Client: The target is a UPF0033 domain-containing protein from Pseudomonadota.

Target sequence: MSDNEQDISVIGSSCPVPLIKLSQAVAEMAQGETLTITGDDPIFEVGVRDFCEANGHEILDVKVHAGGRIEIHIKV

Starting nanobody, numbered sequentially along the chain: QVQLVESGGGLVQAGGSLRLSCAASGSTAGIFSEGWYRQAPGKERELVAAIFIHRGRTYYADSVKGRFTISRDNAKNTVYLQMNSLKPEDTAVYYCAAFDLGVLEQYWGQGTQVTVSS

The predicted pose of the binder on its target:
């Protein structure tokens, strides 16, 4: 396991807040550390996927929950 | 700072088409995503379509899927919304928005009126 495992909820937040929070969290993490972020904004999953590809982060898992909630596990 | 200028709105008959443009100028290198929102009288502003710059991923609201297409000309820093098969319920002010990931700022255009008559 990496030194920093975070679990961030952005449920109820809409663009751009989920990506702001993700960017801020990632900026404090070392390469190889992981986090989980959960959101329900219509563009949450698409935005996180593009963020990870642009910055070289790996998506480890995506879990889809009721109510449009999507949980994404990321390795920085 | 980023400035967004919308154009292409107007009055159109139901079943018709319009193409909206949103030109971005200023410090545009950090723009990560762009979107079109709309607000009808008495309603909250809603996301219609979005495009993410890195891979060109798109999103469409269910109410517009198959009728509207978002696209981007990266060389011109311009995002488009092609609106086909327009319906009276598409009548709204359409706003362009852009998110700059580098400075964590969202920018909005002034809005352009789209009116679809029956």
């Amino acid at each position: 396991m990496s030194d920093n495992e975070q679990d961030i909820s952005v449920i109820g937040s809409s663009c751009p807040v989920p990506l702001i929070k993700l960017s801020q969290a990632v900026a404090e993490m070392a390469q190889g550390e992981t986090l989980t972020i959960t959101g329900d904004d219509p563009i949450f999953e698409v935005g996180v996927r593009d963020f990870c590809e642009a910055n070289g982060h790996e998506i480890l898992d995506v879990k889809v929950h009721a109510g449009g909630r999507i949980e994404i596990h990321i390795k920085v | 700072q980023v400035q967004l200028v919308e154009s292409g709105g107007g009055l159109v008959q139901a079943g018709g088409s319009l193409r909206l443009s949103c030109a971005a100028s200023g410090s545009t290198a950090g723009i990560f995503s762009e979107g079109w929102y709309r607000q009808a009288p008495g309603k909250e502003r809603e996301l219609v379509a979005a495009i993410f710059i890195h891979r060109g991923r798109t999103y469409y609201a269910d109410s517009v899927k198959g009728r509207f297409t978002i696209s981007r000309d990266n060389a011109k820093n311009t995002v488009y919304l092609q609106m086909n098969s327009l319906k009276p319920e598409d009548t709204a002010v359409y706003y362009c928005a852009a998110f700059d990931l580098g400075v964590l700022e969202q920018y909005w255009g002034q809005g352009t009126q789209v009116t679809v008559s029956s």

Consultant: Every structure and outcome here comes from computational prediction, and none is confirmed by experiment.

Client: The first round is S33M in the binder's CDR1, where the serine has no consistent contact with the target. What happens?

Consultant: Predicted binding is weaker, so the starting design remains the current lead. The methionine reaches target C15, but binder H54 and R55 lose their backbone hydrogen bonds to target D50. The added contact may come at the cost of unsettling CDR2.

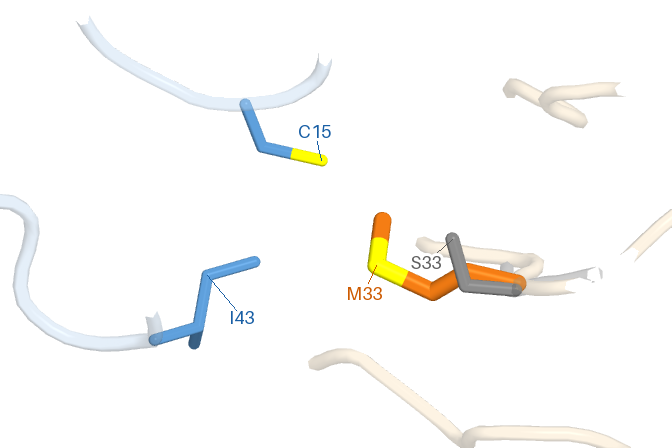
S33M beside target C15 and I43, with the old side chain in gray, the new one in orange and target residues in blue. Throughout, dashed lines are the polar contacts of just the one model drawn; the description keeps to bonds found in a majority of the models.

Client: Binder F99, in CDR3, rests against target P16, L19 and I20. What about F99W?

Consultant: It is predicted to be strongly deleterious, and the model cannot place the binder with confidence. Tryptophan's larger ring system may not fit this nonpolar patch.

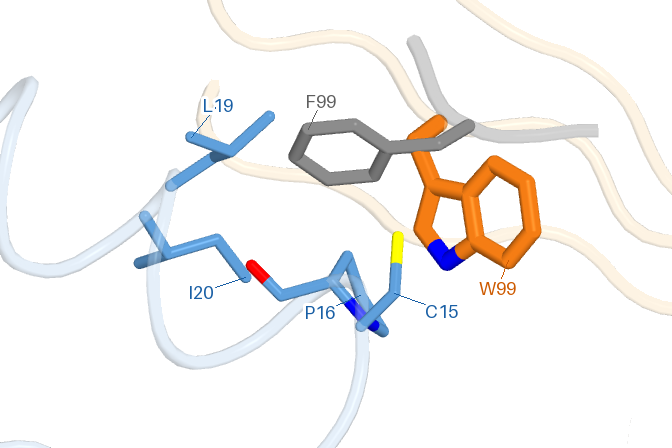
F99W with target C15, P16, L19 and I20.

Client: Also in CDR3, L104 touches target I20. How does L104K fare?

Consultant: The design is less likely to bind, by the model. Lysine keeps I20 and reaches target Q24, while binder A50 loses target I43. A charged side chain is probably a poorer partner for isoleucine than leucine is.

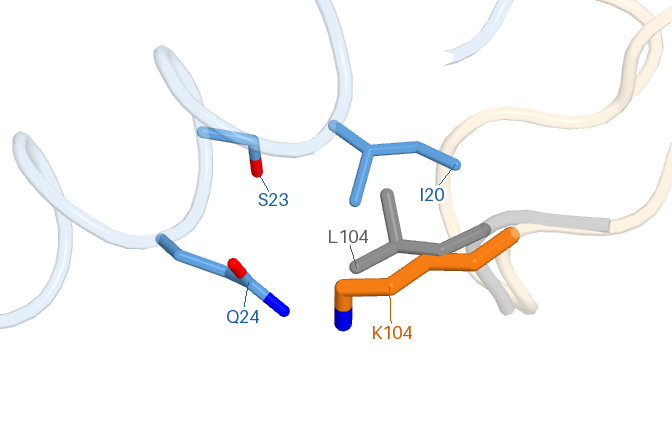
L104K with target I20, S23 and Q24.

Client: Next come F32R, F99L and Q106E together. In CDR1, F32 contacts target L19, D50 and F51; F99 covers target P16, L19 and I20; and Q106, in CDR3, touches that same P16.

Consultant: Predicted binding is much weaker, with no reliable model of the complex. Removing aromatic rings and adding charges beside nonpolar residues could both hurt, but the mutations cannot be judged separately.

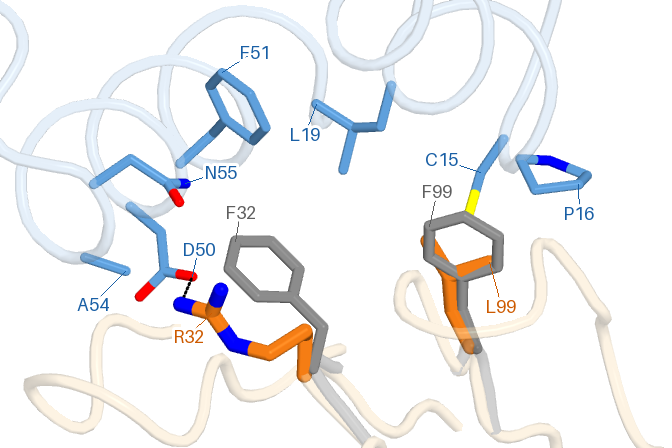
F32R and F99L with target residues including P16, L19, D50 and F51.

Client: What about F32L, A50T and L101F? F32 lies against target L19, D50 and F51, A50 in CDR2 meets target I43, and L101 in CDR3 meets target F51.

Consultant: The combination is predicted to be strongly deleterious, and the binder's placement is again uncertain. Shrinking one neighbor of target F51 while enlarging another may spoil the fit, though the threonine could equally be responsible.

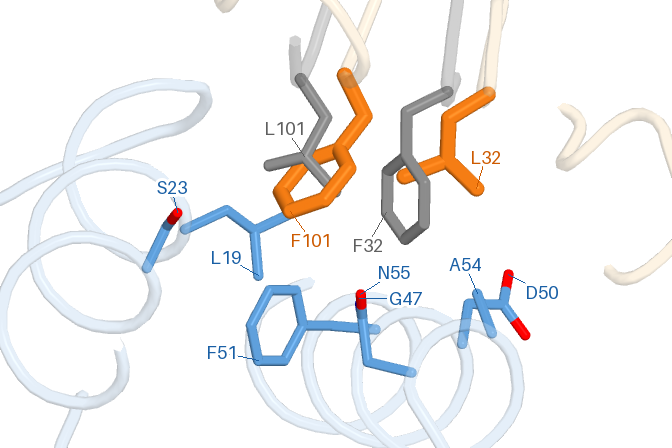
F32L and L101F with target residues including L19, D50 and F51.

Client: And L101Y alone, replacing that leucine against target F51?

Consultant: By the model, this design is far less likely to bind. Tyrosine touches target S23 and F51, but binder F32 trades target D50 and F51 for C15 and P16, and binder H54 loses its backbone hydrogen bond. The bulky ring seems to displace its neighbors.

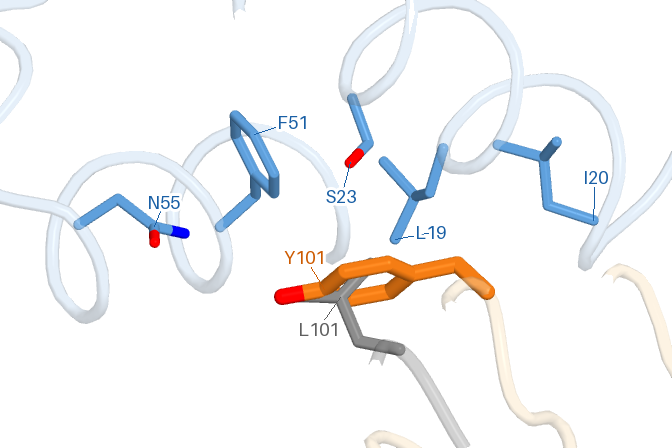
L101Y with target L19, I20, S23, F51 and N55.

Client: In CDR2, R57 touches target V46 and R49 and forms salt bridges with target D50 and E53. What does R57K do?

Consultant: It weakens predicted binding. Lysine only grazes V46 and makes neither salt bridge, and binder H54 loses its backbone hydrogen bond to D50. Keeping the positive charge evidently does not preserve arginine's interactions.

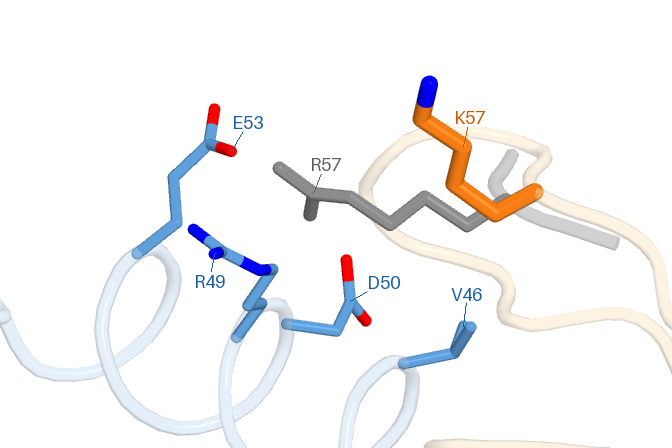
R57K with target V46, R49, D50 and E53.

Client: Nearby, binder R55 makes a backbone hydrogen bond to target D50 and a salt bridge with target E53. How about R55N?

Consultant: That is predicted to be deleterious. Asparagine simply rests against D50, and binder R57 also loses its salt bridge to that residue. A short, neutral side chain probably complements this acidic stretch of helix less well.

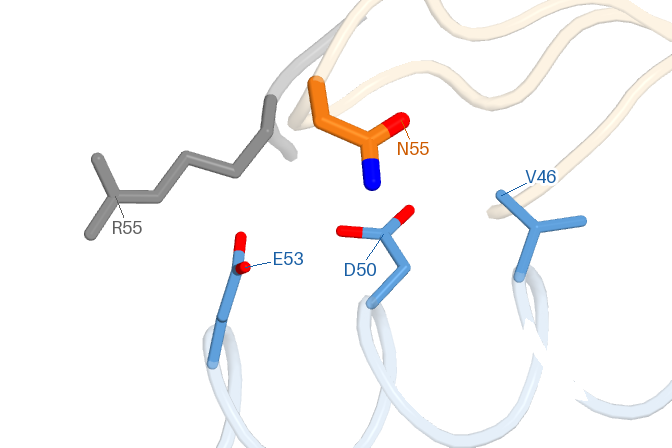
R55N with target V46, D50 and E53.

Client: Back at binder S33, which has no steady partner on the target, what does S33Y give?

Consultant: Predicted binding is stronger, and this becomes the current lead. Tyrosine contacts target L19 and I43, although binder R55 gives up its backbone hydrogen bond to target D50. The ring plausibly fills a gap between those nonpolar residues, where methionine reached only C15.

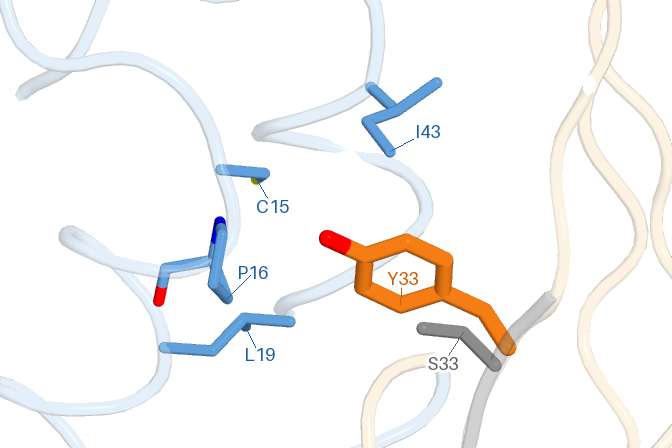
S33Y with target C15, P16, L19 and I43.

Client: With Y33 in place, the next mutation is F52Y. This CDR2 phenylalanine starts out against target I43, V46, G47 and D50.

Consultant: The model makes binding much less likely. The tyrosine keeps V46, G47 and D50, but both it and binder Y33 lose I43. There may be no room for a hydroxyl where the ring lies so close to the target helix.

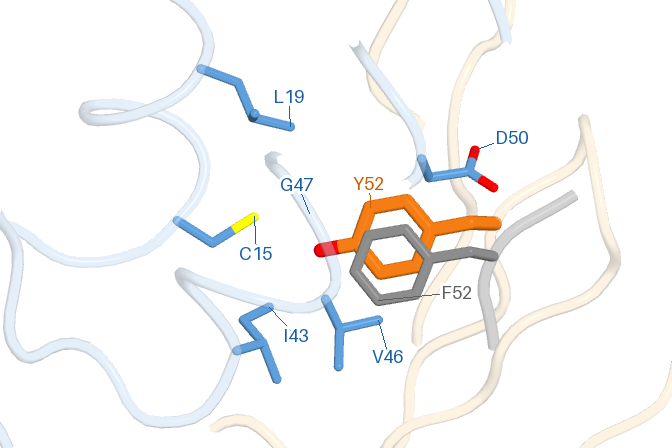
F52Y with target residues including I43, V46, G47 and D50.

Client: What about L104Q, at the leucine beside target I20?

Consultant: It is predicted to be deleterious. Glutamine retains I20 and adds a hydrogen bond to target Q24. As with lysine, reaching Q24 apparently does not make up for losing a fully nonpolar side chain.

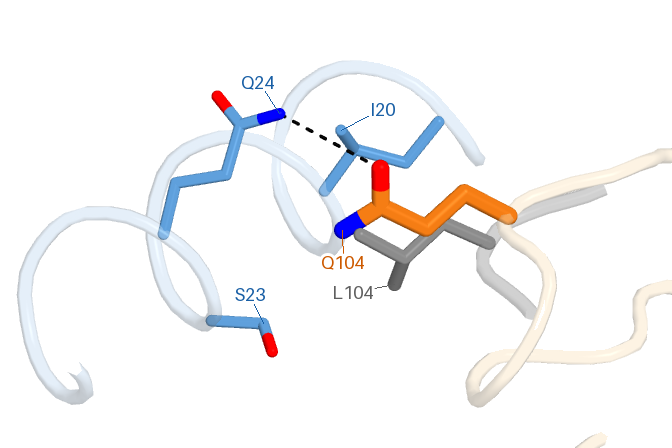
L104Q with target I20, S23 and Q24.

Client: In the current lead, binder R57 touches target V46 and pairs with target D50 and E53. How does R57N compare?

Consultant: Predicted binding is weaker. Asparagine keeps V46 and hydrogen-bonds to D50, but the salt bridges are gone. In this setting, the neutral bond seems an inadequate replacement.

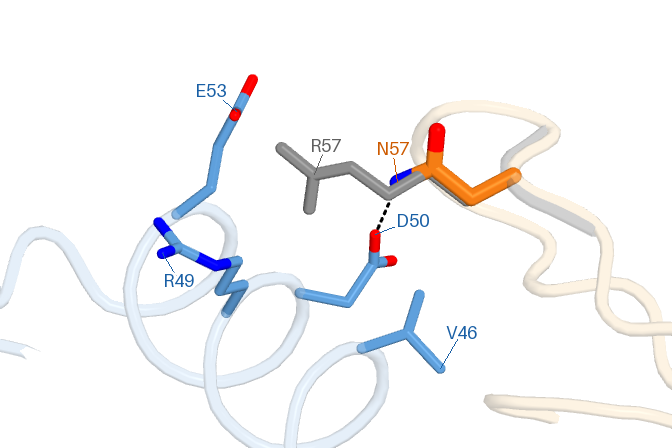
R57N with target V46, R49, D50 and E53.

Client: And F99Y, adding a hydroxyl to the ring over target P16, L19 and I20?

Consultant: The design is far less likely to bind, by the model, which finds no dependable arrangement for the pair. Taken with the tryptophan result, this suggests the patch tolerates little extra bulk or polarity.

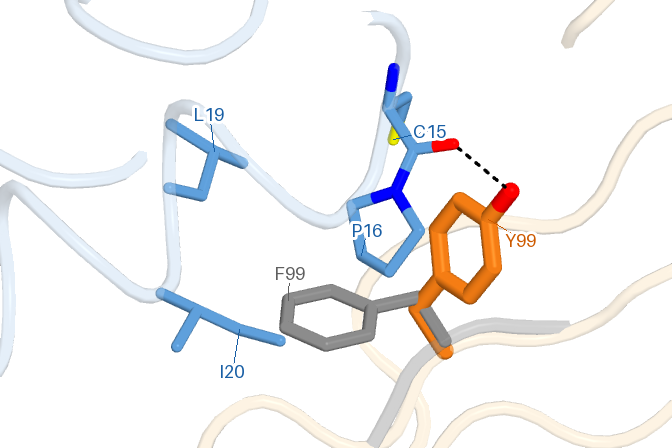
F99Y with target C15, P16, L19 and I20.

Client: The next round combines I53L, H54V and L101M. In CDR2, I53 has no consistent contact and H54 touches target D50, E53 and A54, while L101 meets target F51.

Consultant: Together they are predicted to be beneficial, and all three join Y33 in the current lead. Binder L53 brushes D50, V54 keeps D50 and E53, and M101 spans target L19 and F51. Binder F32 also gains target G47. Flexible methionine may settle in where tyrosine could not, but no single mutation can take the credit.

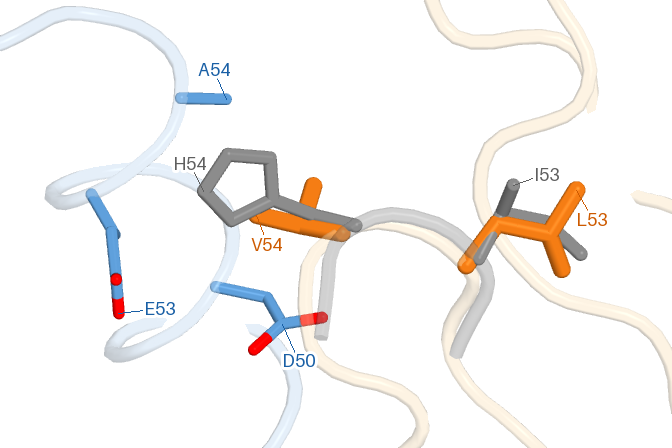
H54V and I53L with target D50, E53 and A54.

Client: What does Y33F do to the ring against target L19 and I43?

Consultant: Predicted binding becomes much weaker. Phenylalanine keeps both partners and adds target C15, so the contacts do not explain the drop. The hydroxyl appears to matter, though its role is unclear.

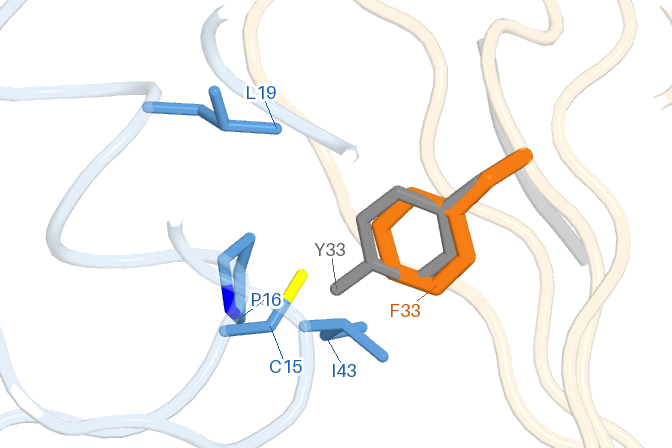
Y33F with target C15, P16, L19 and I43.

Client: Now F99Y is applied to the current lead, where F99 still covers target P16, L19 and I20. What is the result?

Consultant: It is again predicted to be strongly deleterious. This time the tyrosine is modelled against the same residues, but binder F32 loses target G47 and binder M101 loses target L19. Accommodating the hydroxyl may disturb the surrounding packing.

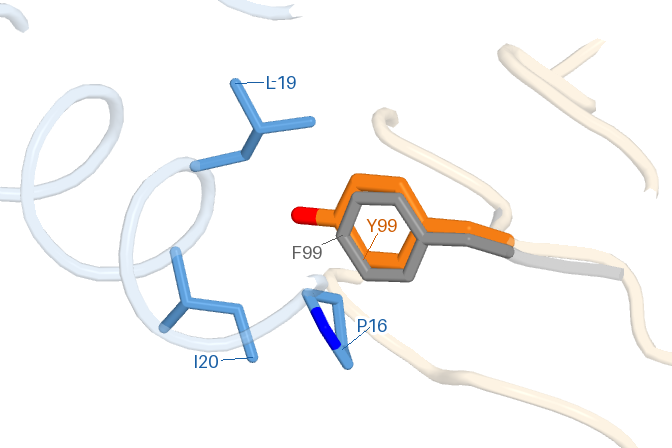
F99Y with target P16, L19 and I20.

Client: Binder Y59, in CDR2, lies against target P42 and I43. How does Y59L fare?

Consultant: Binding is much less likely, by the model. Leucine touches I43 and target V46 but loses P42, and binder framework residue L47 also loses I43. A broad aromatic ring probably covers this target loop better than a branched chain does.

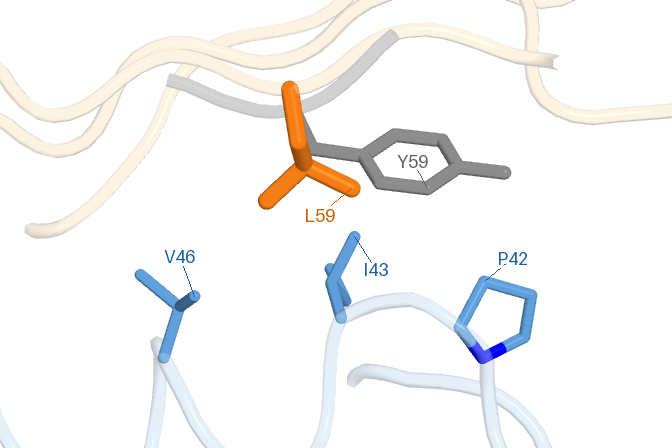
Y59L with target P42, I43 and V46.

Client: What about Y33T, R57M and F99Y together? Y33 contacts target L19 and I43, R57 touches target V46 and pairs with D50, and F99 covers target P16, L19 and I20.

Consultant: Predicted binding is far weaker, and no trustworthy complex emerges. F99Y is already strongly unfavorable alone, so this says little about the other two mutations.

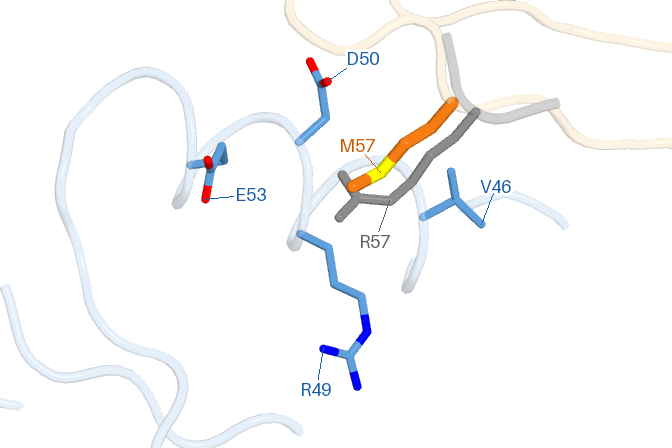
R57M with target V46, R49, D50 and E53.

Client: And R57S alone, replacing that arginine at target V46 and D50?

Consultant: It is predicted to be beneficial and enters the current lead. Serine only skims V46 and D50. Binder R55, meanwhile, gains target R49, regains its backbone hydrogen bond to D50, and switches its salt bridge from target E53 to D50. A very small residue may leave R55 room that lysine and asparagine did not, although those were tried on earlier leads, so the surrounding mutations may matter too.

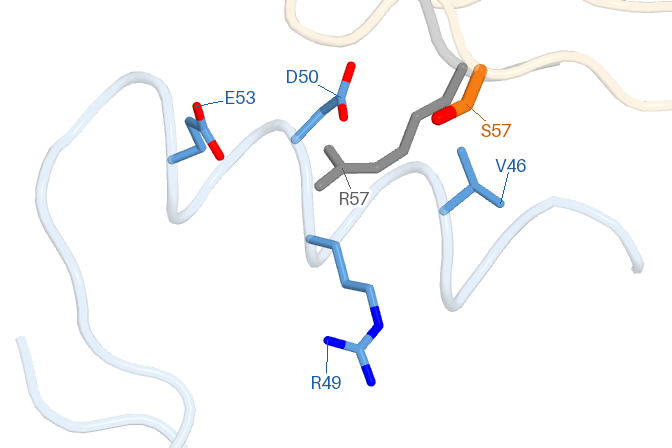
R57S with target V46, R49, D50 and E53.

Client: Which design is best overall?

Consultant: The one carrying S33Y, I53L, H54V, R57S and L101M. Its predicted binding is much stronger than the starting design's, and the model is confident of its interface.

Final sequence: QVQLVESGGGLVQAGGSLRLSCAASGSTAGIFYEGWYRQAPGKERELVAAIFLVRGSTYYADSVKGRFTISRDNAKNTVYLQMNSLKPEDTAVYYCAAFDMGVLEQYWGQGTQVTVSS

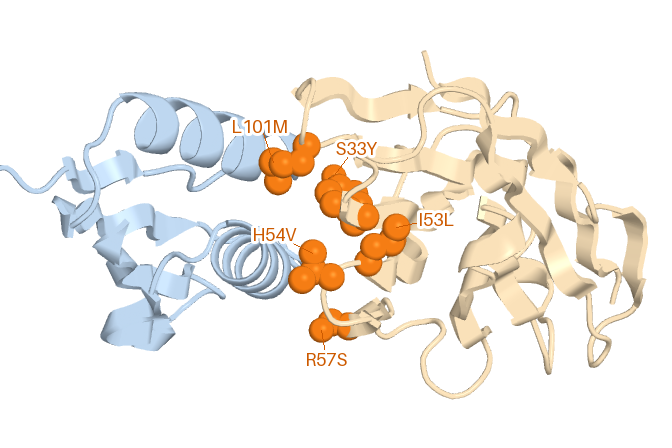
The whole final complex, with the target in pale blue, the binder in pale orange and side chains that differ from the start as orange spheres.

Client: What does this target want from a binder?

Consultant: The predictions favor closely fitted aromatic rings on its nonpolar surface. That means binder F99 over target P16, L19 and I20, F52 against target I43, V46 and G47, Y33 between target L19 and I43, and Y59 on target P42 and I43. Binder F32 and M101 cover target L19 and F51, though neither is tested in isolation, and leucine at binder position 104 suits target I20.

At the acidic edge formed by target D50 and E53, they favor arginine at binder position 55, supported by a backbone hydrogen bond from binder V54. In that setting, a small serine at 57 does better than a second arginine.

They disfavor tyrosine at binder positions 52, 99 and 101, tryptophan at 99, methionine or phenylalanine at 33, leucine at 59, lysine or asparagine at 57, and polar replacements at 104. Phenylalanine and tyrosine are not interchangeable here, and an extra contact alone is no reason to expect stronger binding.